# Mutating a minibinder against a Selenomonas DUF2442 protein

This site on the DUF2442 domain-containing protein from Selenomonas poses a problem of mixed chemistry. Its loops and strands present acidic side chains and backbone polar groups alongside a leucine, a proline and a tyrosine, so covering nonpolar surface also takes water away from polar groups.

Target sequence: MLSIKINKVIPMDDMKLLVFFENGSVKQFDVGALSKDCPEFEVLRDPAIFQCVEVEPGGYGIAWNDELDCSEGELWENSIDISSK

Starting minibinder: PTPEEEAEMILEAIRKAGKAGVVPELREIMRGVLAVAGKPKSEREYALEVLADQASKALRAHGVPRLFRRKFMRLLMRVKAEILAL

In silico complex, binder last:
């Protein structure tokens, strides 16, 4: 099955991301919740690092730096679907 | 350098990073990408999407470091854009 790629990611307050997928879906991902299970993500509590998030080439995931990234499949499965705005 | 030459440089870096097992698959994927220019225009976008998806999944499944995954996918996306512009 082909991945649904990411158009855009917007960092929000409270360690949340708005993730815009190419199929028109908009989902919210909770990085704060992720950091409870994956301690390497705790550095993202620093807004200066958190705000650096970028979409990877072709929409195949997001990354904050060379060491912290998240795949488009993980975002699709673990985000809450919300209305487009 | 040609896209083929750039791909081989990235594949050598992947091999040196201890991930040699994925190199033949990625080489064949890039060859497939370059061959899409020979398909009817209506078939190109889907064919390129399938190959890009395969590359991304293979890179992650083999644990290729992000730096090299990014380089390979950037090259693939550039070649894709060039082919779709033909």
């Amino acid at each position: 099955m082909l991945s649904i790629k990411i158009n855009k990611v917007i960092p929000m307050d409270d360690m949340k991301l708005l993730v815009f997928f190419e199929n028109g879906s908009v989902k919210q991902f909770d990085v704060g919740a992720l950091s409870k299970d994956c301690p390497e993500f705790e550095v993202l509590r620093d807004p200066a690092i958190f705000q650096c998030v970028e979409v990877e080439p072709g929409g195949y995931g997001i990354a904050w730096n060379d060491e912290l990234d998240c795949s488009e499949g993980e975002l699709w499965e673990n985000s809450i679907d919300i209305s487009s705005k | 350098p040609t896209p083929e030459e750039e791909a081989e440089m990235i594949l050598e870096a992947i091999r040196k990073a201890g991930k040699a097992g994925v190199v033949p698959e990625l080489r064949e994927i890039m060859r497939g990408v370059l061959a899409v220019a020979g398909k009817p225009k209506s078939e190109r976008e889907y064919a390129l999407e399938v190959l890009a998806d395969q590359a991304s999944k293979a890179l992650r499944a083999h644990g290729v470091p992000r730096l090299f995954r990014r380089k390979f996918m950037r090259l693939l996306m550039r070649v894709k854009a060039e082919i779709l512009a033909l």

The 86-residue binder meets the site with helices 3 and 4. All structures and binding changes here are computed, and none is measured.

## 1. Arginine 66 to methionine

Introduce arginine 66 to methionine and what you get is a large decline in predicted binding. On helix 4, Arg66 forms salt bridges with target Glu56 and Asp66, hydrogen-bonds to the Asn65 backbone and lies against Ala63 and Asp69. The mutant cannot be placed reliably, which suggests that a long side chain is insufficient without the charged tip.

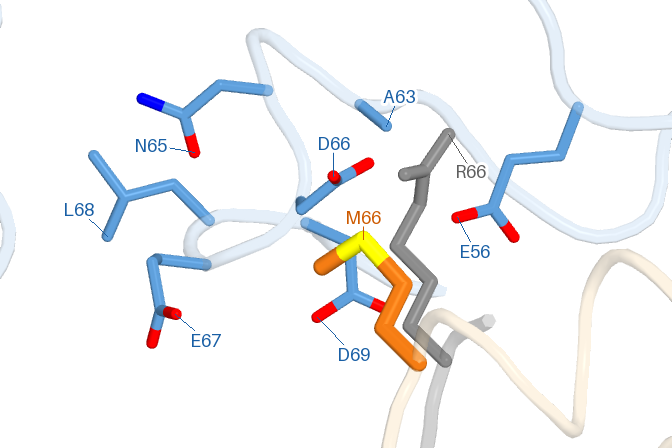
Arginine 66 to methionine, old side chain gray and new orange, with target residues including Glu56, Asn65 and Asp66 in blue. The close-ups each come from a single predicted structure, whose polar contacts are dashed; the description keeps to bonds found in a majority of the models.

## 2. Alanine 52 to arginine

Once alanine 52 to arginine is in the sequence, predicted affinity is much lower. Ala52, on helix 3, rests against target Tyr60. No dependable pose emerges with arginine, perhaps because it is too long for that space.

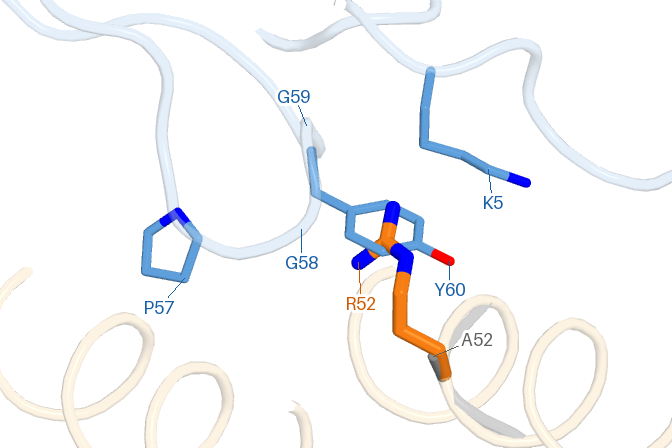
Alanine 52 to arginine, overlaid on the earlier pose near target Lys5 and Tyr60.

## 3. Glutamate 49 to phenylalanine, serine 56 to aspartate

If glutamate 49 to phenylalanine and serine 56 to aspartate are tested, they should come out far behind the working design. On helix 3, Glu49 touches target Leu2 and pairs with Lys5, while Ser56 meets target Tyr60. The mutant's placement is uncertain. Removing the charge pair or putting a carboxylate against the ring could each be responsible.

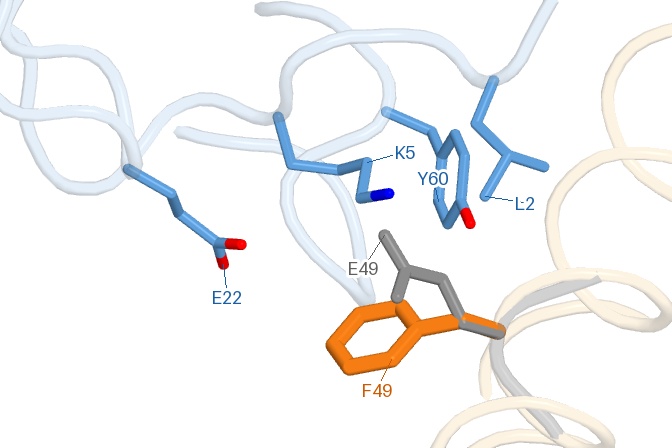
Glutamate 49 to phenylalanine, overlaid on the earlier pose near target Leu2 and Lys5.

## 4. Valine 50 to glycine, arginine 69 to lysine

Mutate valine 50 to glycine and arginine 69 to lysine; predicted binding is greatly diminished. Binder Val50 touches target Leu2, and Arg69 forms a salt bridge with target Asp69. Glycine may loosen helix 3 and lysine may pair less well, but the design has no trustworthy pose and the effects cannot be separated.

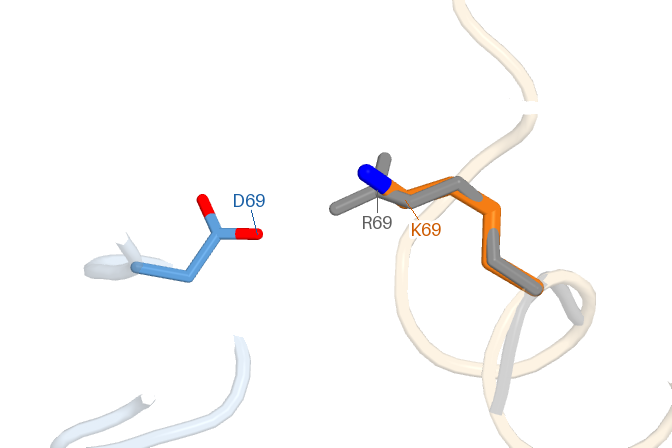
Arginine 69 to lysine, overlaid on the earlier pose near target Asp69.

## 5. Arginine 60 to methionine

Introduce arginine 60 to methionine and modelled binding falls steeply. From helix 3, Arg60 hydrogen-bonds to the target's Tyr60 backbone, pairs with Asp69 and leans on Ser71. Methionine cannot supply those polar interactions, a likely reason that no convincing complex appears.

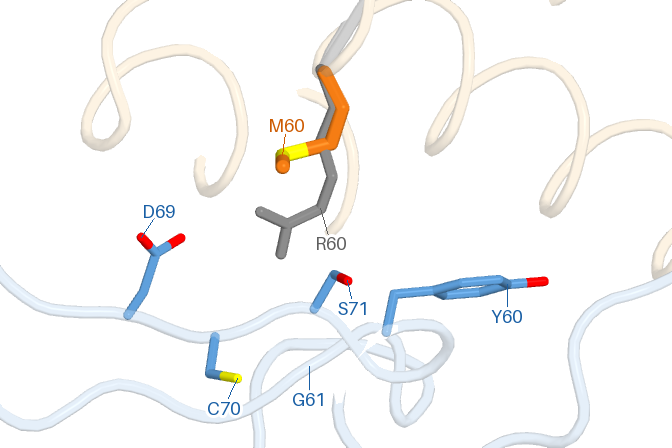
Arginine 60 to methionine, overlaid on the earlier pose near target Tyr60, Asp69 and Ser71.

## 6. Positions 57, 60, 70 and 74

Once lysine 57 to isoleucine, arginine 60 to phenylalanine, arginine 70 to asparagine and arginine 74 to tryptophan are in place, expected affinity is far lower. In the working design, Lys57 hydrogen-bonds to the backbone of target Met1, and Arg70 and Arg74 cover target Pro57. The new contacts are unresolved. Given design 5, losing Arg60 may be enough, though the other mutations could contribute.

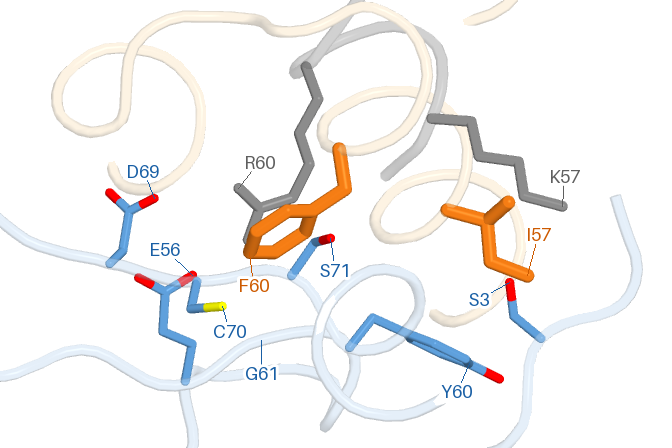
Arginine 60 to phenylalanine and lysine 57 to isoleucine, with target Ser3, Tyr60 and Asp69.

## 7. Serine 56 to valine, arginine 66 to methionine

If serine 56 to valine and arginine 66 to methionine are tested, they should trail the working design badly. Binder Ser56, against target Tyr60, gives way to a branched residue, and Arg66's charge is again removed. As in design 1, there is no reliable pose, so valine's own effect stays unknown.

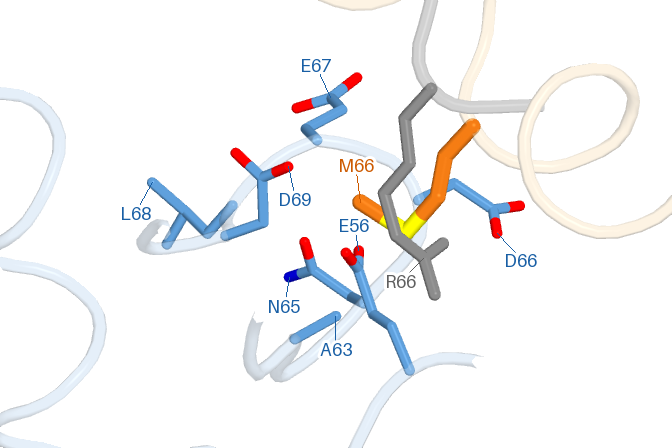
Arginine 66 to methionine, with target Glu56, Asn65 and Asp66.

## 8. Positions 66, 70, 74 and 77

Mutate arginines 66 and 70 to methionine, and arginine 74 and methionine 77 to lysine; computed binding is sharply diminished. Binder Met77 ordinarily lies over target Pro57 and Gly58, where a charge may be unwelcome. The complex is poorly defined, but losing Arg66 could account for that alone.

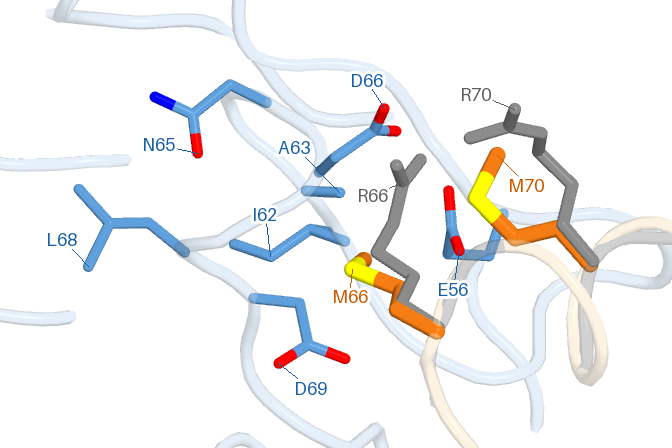
Arginines 66 and 70 to methionine, overlaid on the earlier pose near target Glu56, Asp66 and Asp69.

## 9. Arginine 60 to serine

Introduce arginine 60 to serine and the prediction is a large loss of binding. Short and neutral, serine is unlikely to replace arginine's bonds to target Asp69 and the Tyr60 backbone, and no settled pose results. Together with design 5, this points to a need for charge as well as reach.

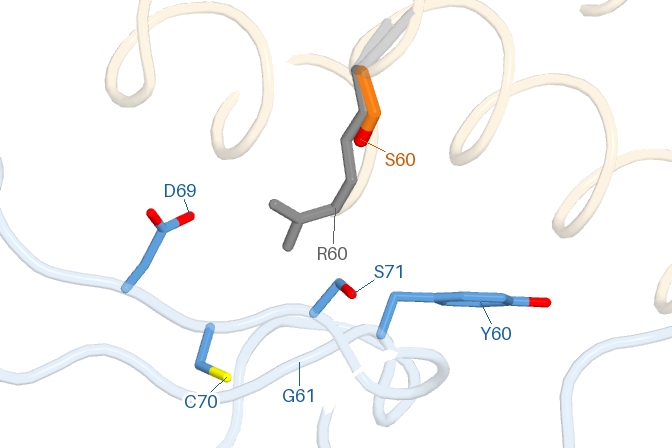
Arginine 60 to serine, overlaid on the earlier pose near target Tyr60, Asp69 and Ser71.

## 10. Serine 56 to alanine

Once serine 56 to alanine is in the sequence, predicted affinity is higher. Both residues sit against target Tyr60. Elsewhere, binder Val50 leaves target Leu2, and binder Asp53 is no longer near the like charge of target Glu72. Reduced repulsion or alanine's preference for helices may help in this background. Ala56 enters the working design.

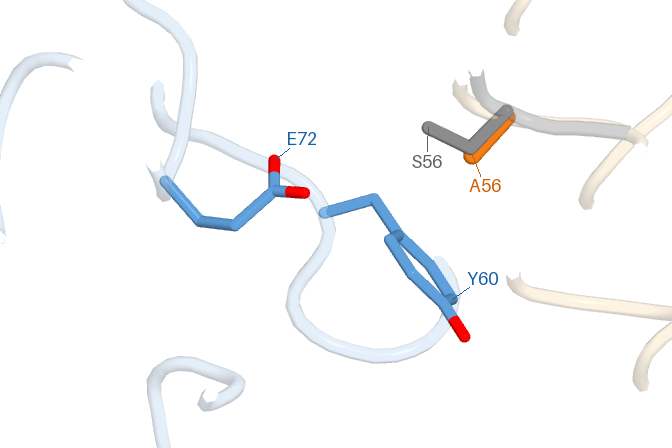
Serine 56 to alanine, with target Tyr60 and Glu72.

## 11. Alanine 52 to tyrosine, aspartate 53 to arginine

If alanine 52 to tyrosine and aspartate 53 to arginine are tested, they should finish far behind the working design. Tyr52 still touches target Tyr60. Arg53 stays against target Leu2 and Ser3 but loses aspartate's hydrogen bonds to Ser3 and Tyr60 and its salt bridge with Lys5. Binder Lys57 also releases target Met1. These losses plausibly outweigh a new salt bridge between binder Arg70 and target Glu56, although neither mutation is isolated.

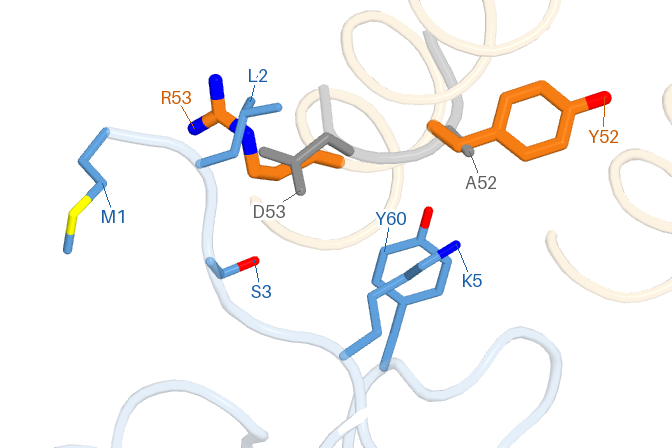
Aspartate 53 to arginine and alanine 52 to tyrosine, with target Ser3, Lys5 and Tyr60.

## 12. Glutamate 49 to valine, lysine 57 to alanine

Mutate glutamate 49 to valine and lysine 57 to alanine; predicted binding is enhanced. Val49 keeps contact with target Leu2, shedding both the salt bridge to Lys5 and a like-charge approach to Glu22. Ala57 gives up the hydrogen bond to target Met1. The contacts do not clearly explain the gain. Both mutations are carried forward.

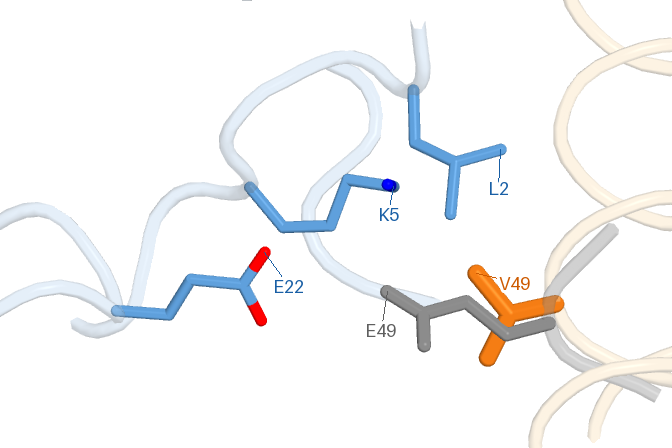
Glutamate 49 to valine, with target Leu2, Lys5 and Glu22.

## 13. Arginine 60 to isoleucine

Introduce arginine 60 to isoleucine and you get a steep drop in computed binding. Isoleucine only grazes target Ser71, and the bonds to Asp69 and the Tyr60 backbone disappear, again implicating arginine's charged tip.

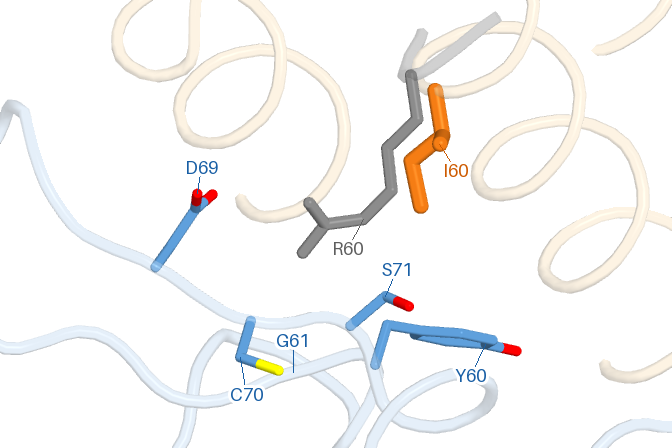
Arginine 60 to isoleucine, with target Tyr60, Asp69 and Ser71.

## 14. Alanine 56 to serine

Once alanine 56 to serine is in place, expected affinity is about unchanged. Either residue meets target Tyr60, so alanine's earlier advantage seems to depend on the surrounding sequence. The working design keeps Ala56.

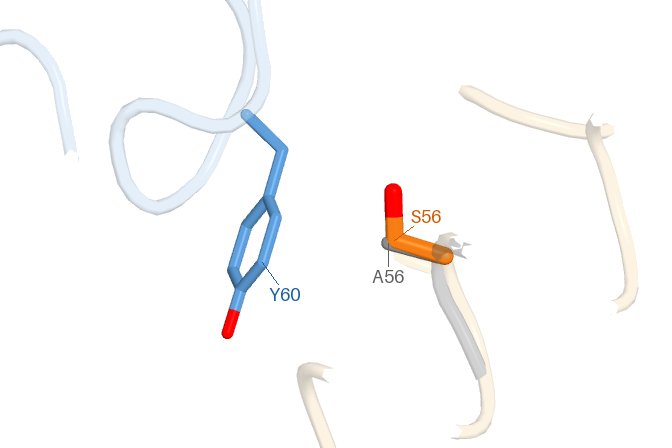
Alanine 56 to serine, with target Tyr60.

## 15. Alanine 56 to tryptophan

If alanine 56 to tryptophan is tested, it should land far below the working design. Tryptophan touches target Tyr60 and adds a hydrogen bond to Glu72, but binder Asp53 loses its packing against Tyr60, and Arg60 loses its hold on the target's Tyr60 backbone and Ser71. The bulky ring probably displaces its neighbours.

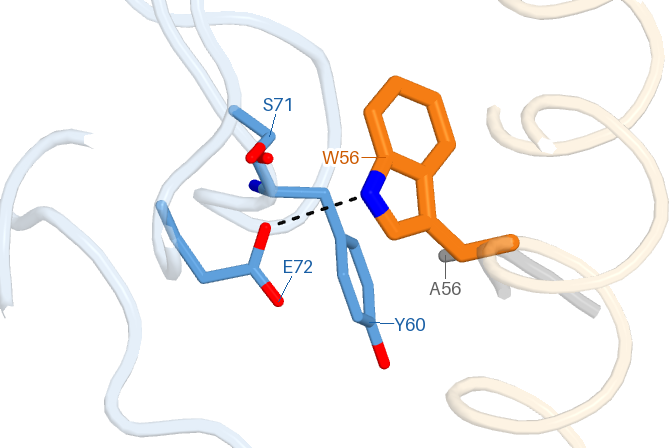
Alanine 56 to tryptophan, with target Tyr60, Ser71 and Glu72.

## 16. Valine 79 to leucine

Mutate valine 79 to leucine; modelled binding is roughly preserved. Neither residue at this helix 4 position makes lasting contact with the target, which fits the result. Val79 stays.

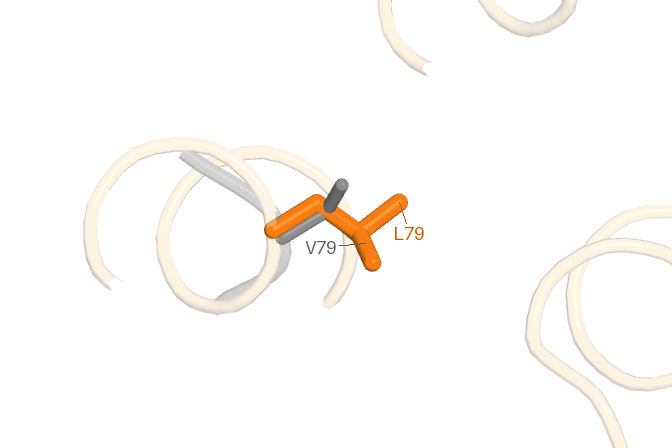
Valine 79 to leucine, with no target residue close enough to draw.

## 17. Positions 49, 56, 67 and 74

Introduce valine 49 to glutamate, alanine 56 to serine, leucine 67 to lysine and arginine 74 to glutamate, and what you get is improved predicted binding. Glu49 regains its salt bridge with target Lys5, while Ser56 and Glu74 maintain contact with target Tyr60 and Pro57, respectively. Lys67, on helix 4, brushes target Asp66, whereas leucine has no steady contact. Better charge matching may contribute, but no single mutation can take the credit. All four are kept.

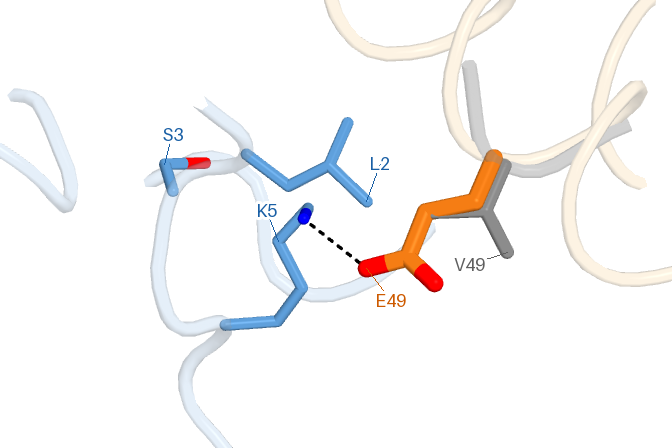
Valine 49 to glutamate, with target Leu2, Ser3 and Lys5.

## What the target wants

Design 17 is the best overall: PTPEEEAEMILEAIRKAGKAGVVPELREIMRGVLAVAGKPKSEREYALEVLADQASAALRAHGVPRKFRRKFMELLMRVKAEILAL

It is predicted to bind far better than the start, from which it differs by lysine 57 to alanine, leucine 67 to lysine and arginine 74 to glutamate.

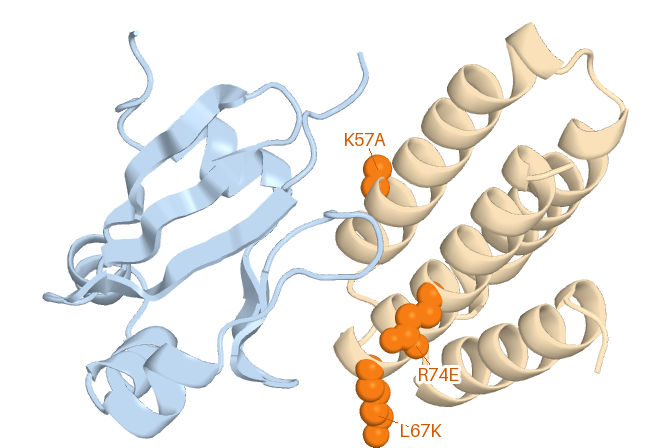
The final complex, target pale blue and binder pale orange, with side chains that differ from the start as orange spheres.

The predictions most clearly favor arginine at binder positions 60 and 66, where it reaches both target carboxylates and backbone. They also favor small residues against target Tyr60: alanine at 52, and alanine or serine at 56. Binder Asp53, facing target Ser3 and Lys5, and Arg69, facing target Asp69, look worth keeping, though that evidence comes from combined mutations.

Binder Tyr46, Met73 and Met77 supply packing against target Leu2, Tyr60 and Pro57, respectively, but none is varied alone. Position 49 accepts glutamate or valine, and the hydrogen bond from Lys57 appears dispensable. The changes to avoid, by these predictions, are neutral replacements for Arg60 or Arg66 and bulky side chains at 52 or 56.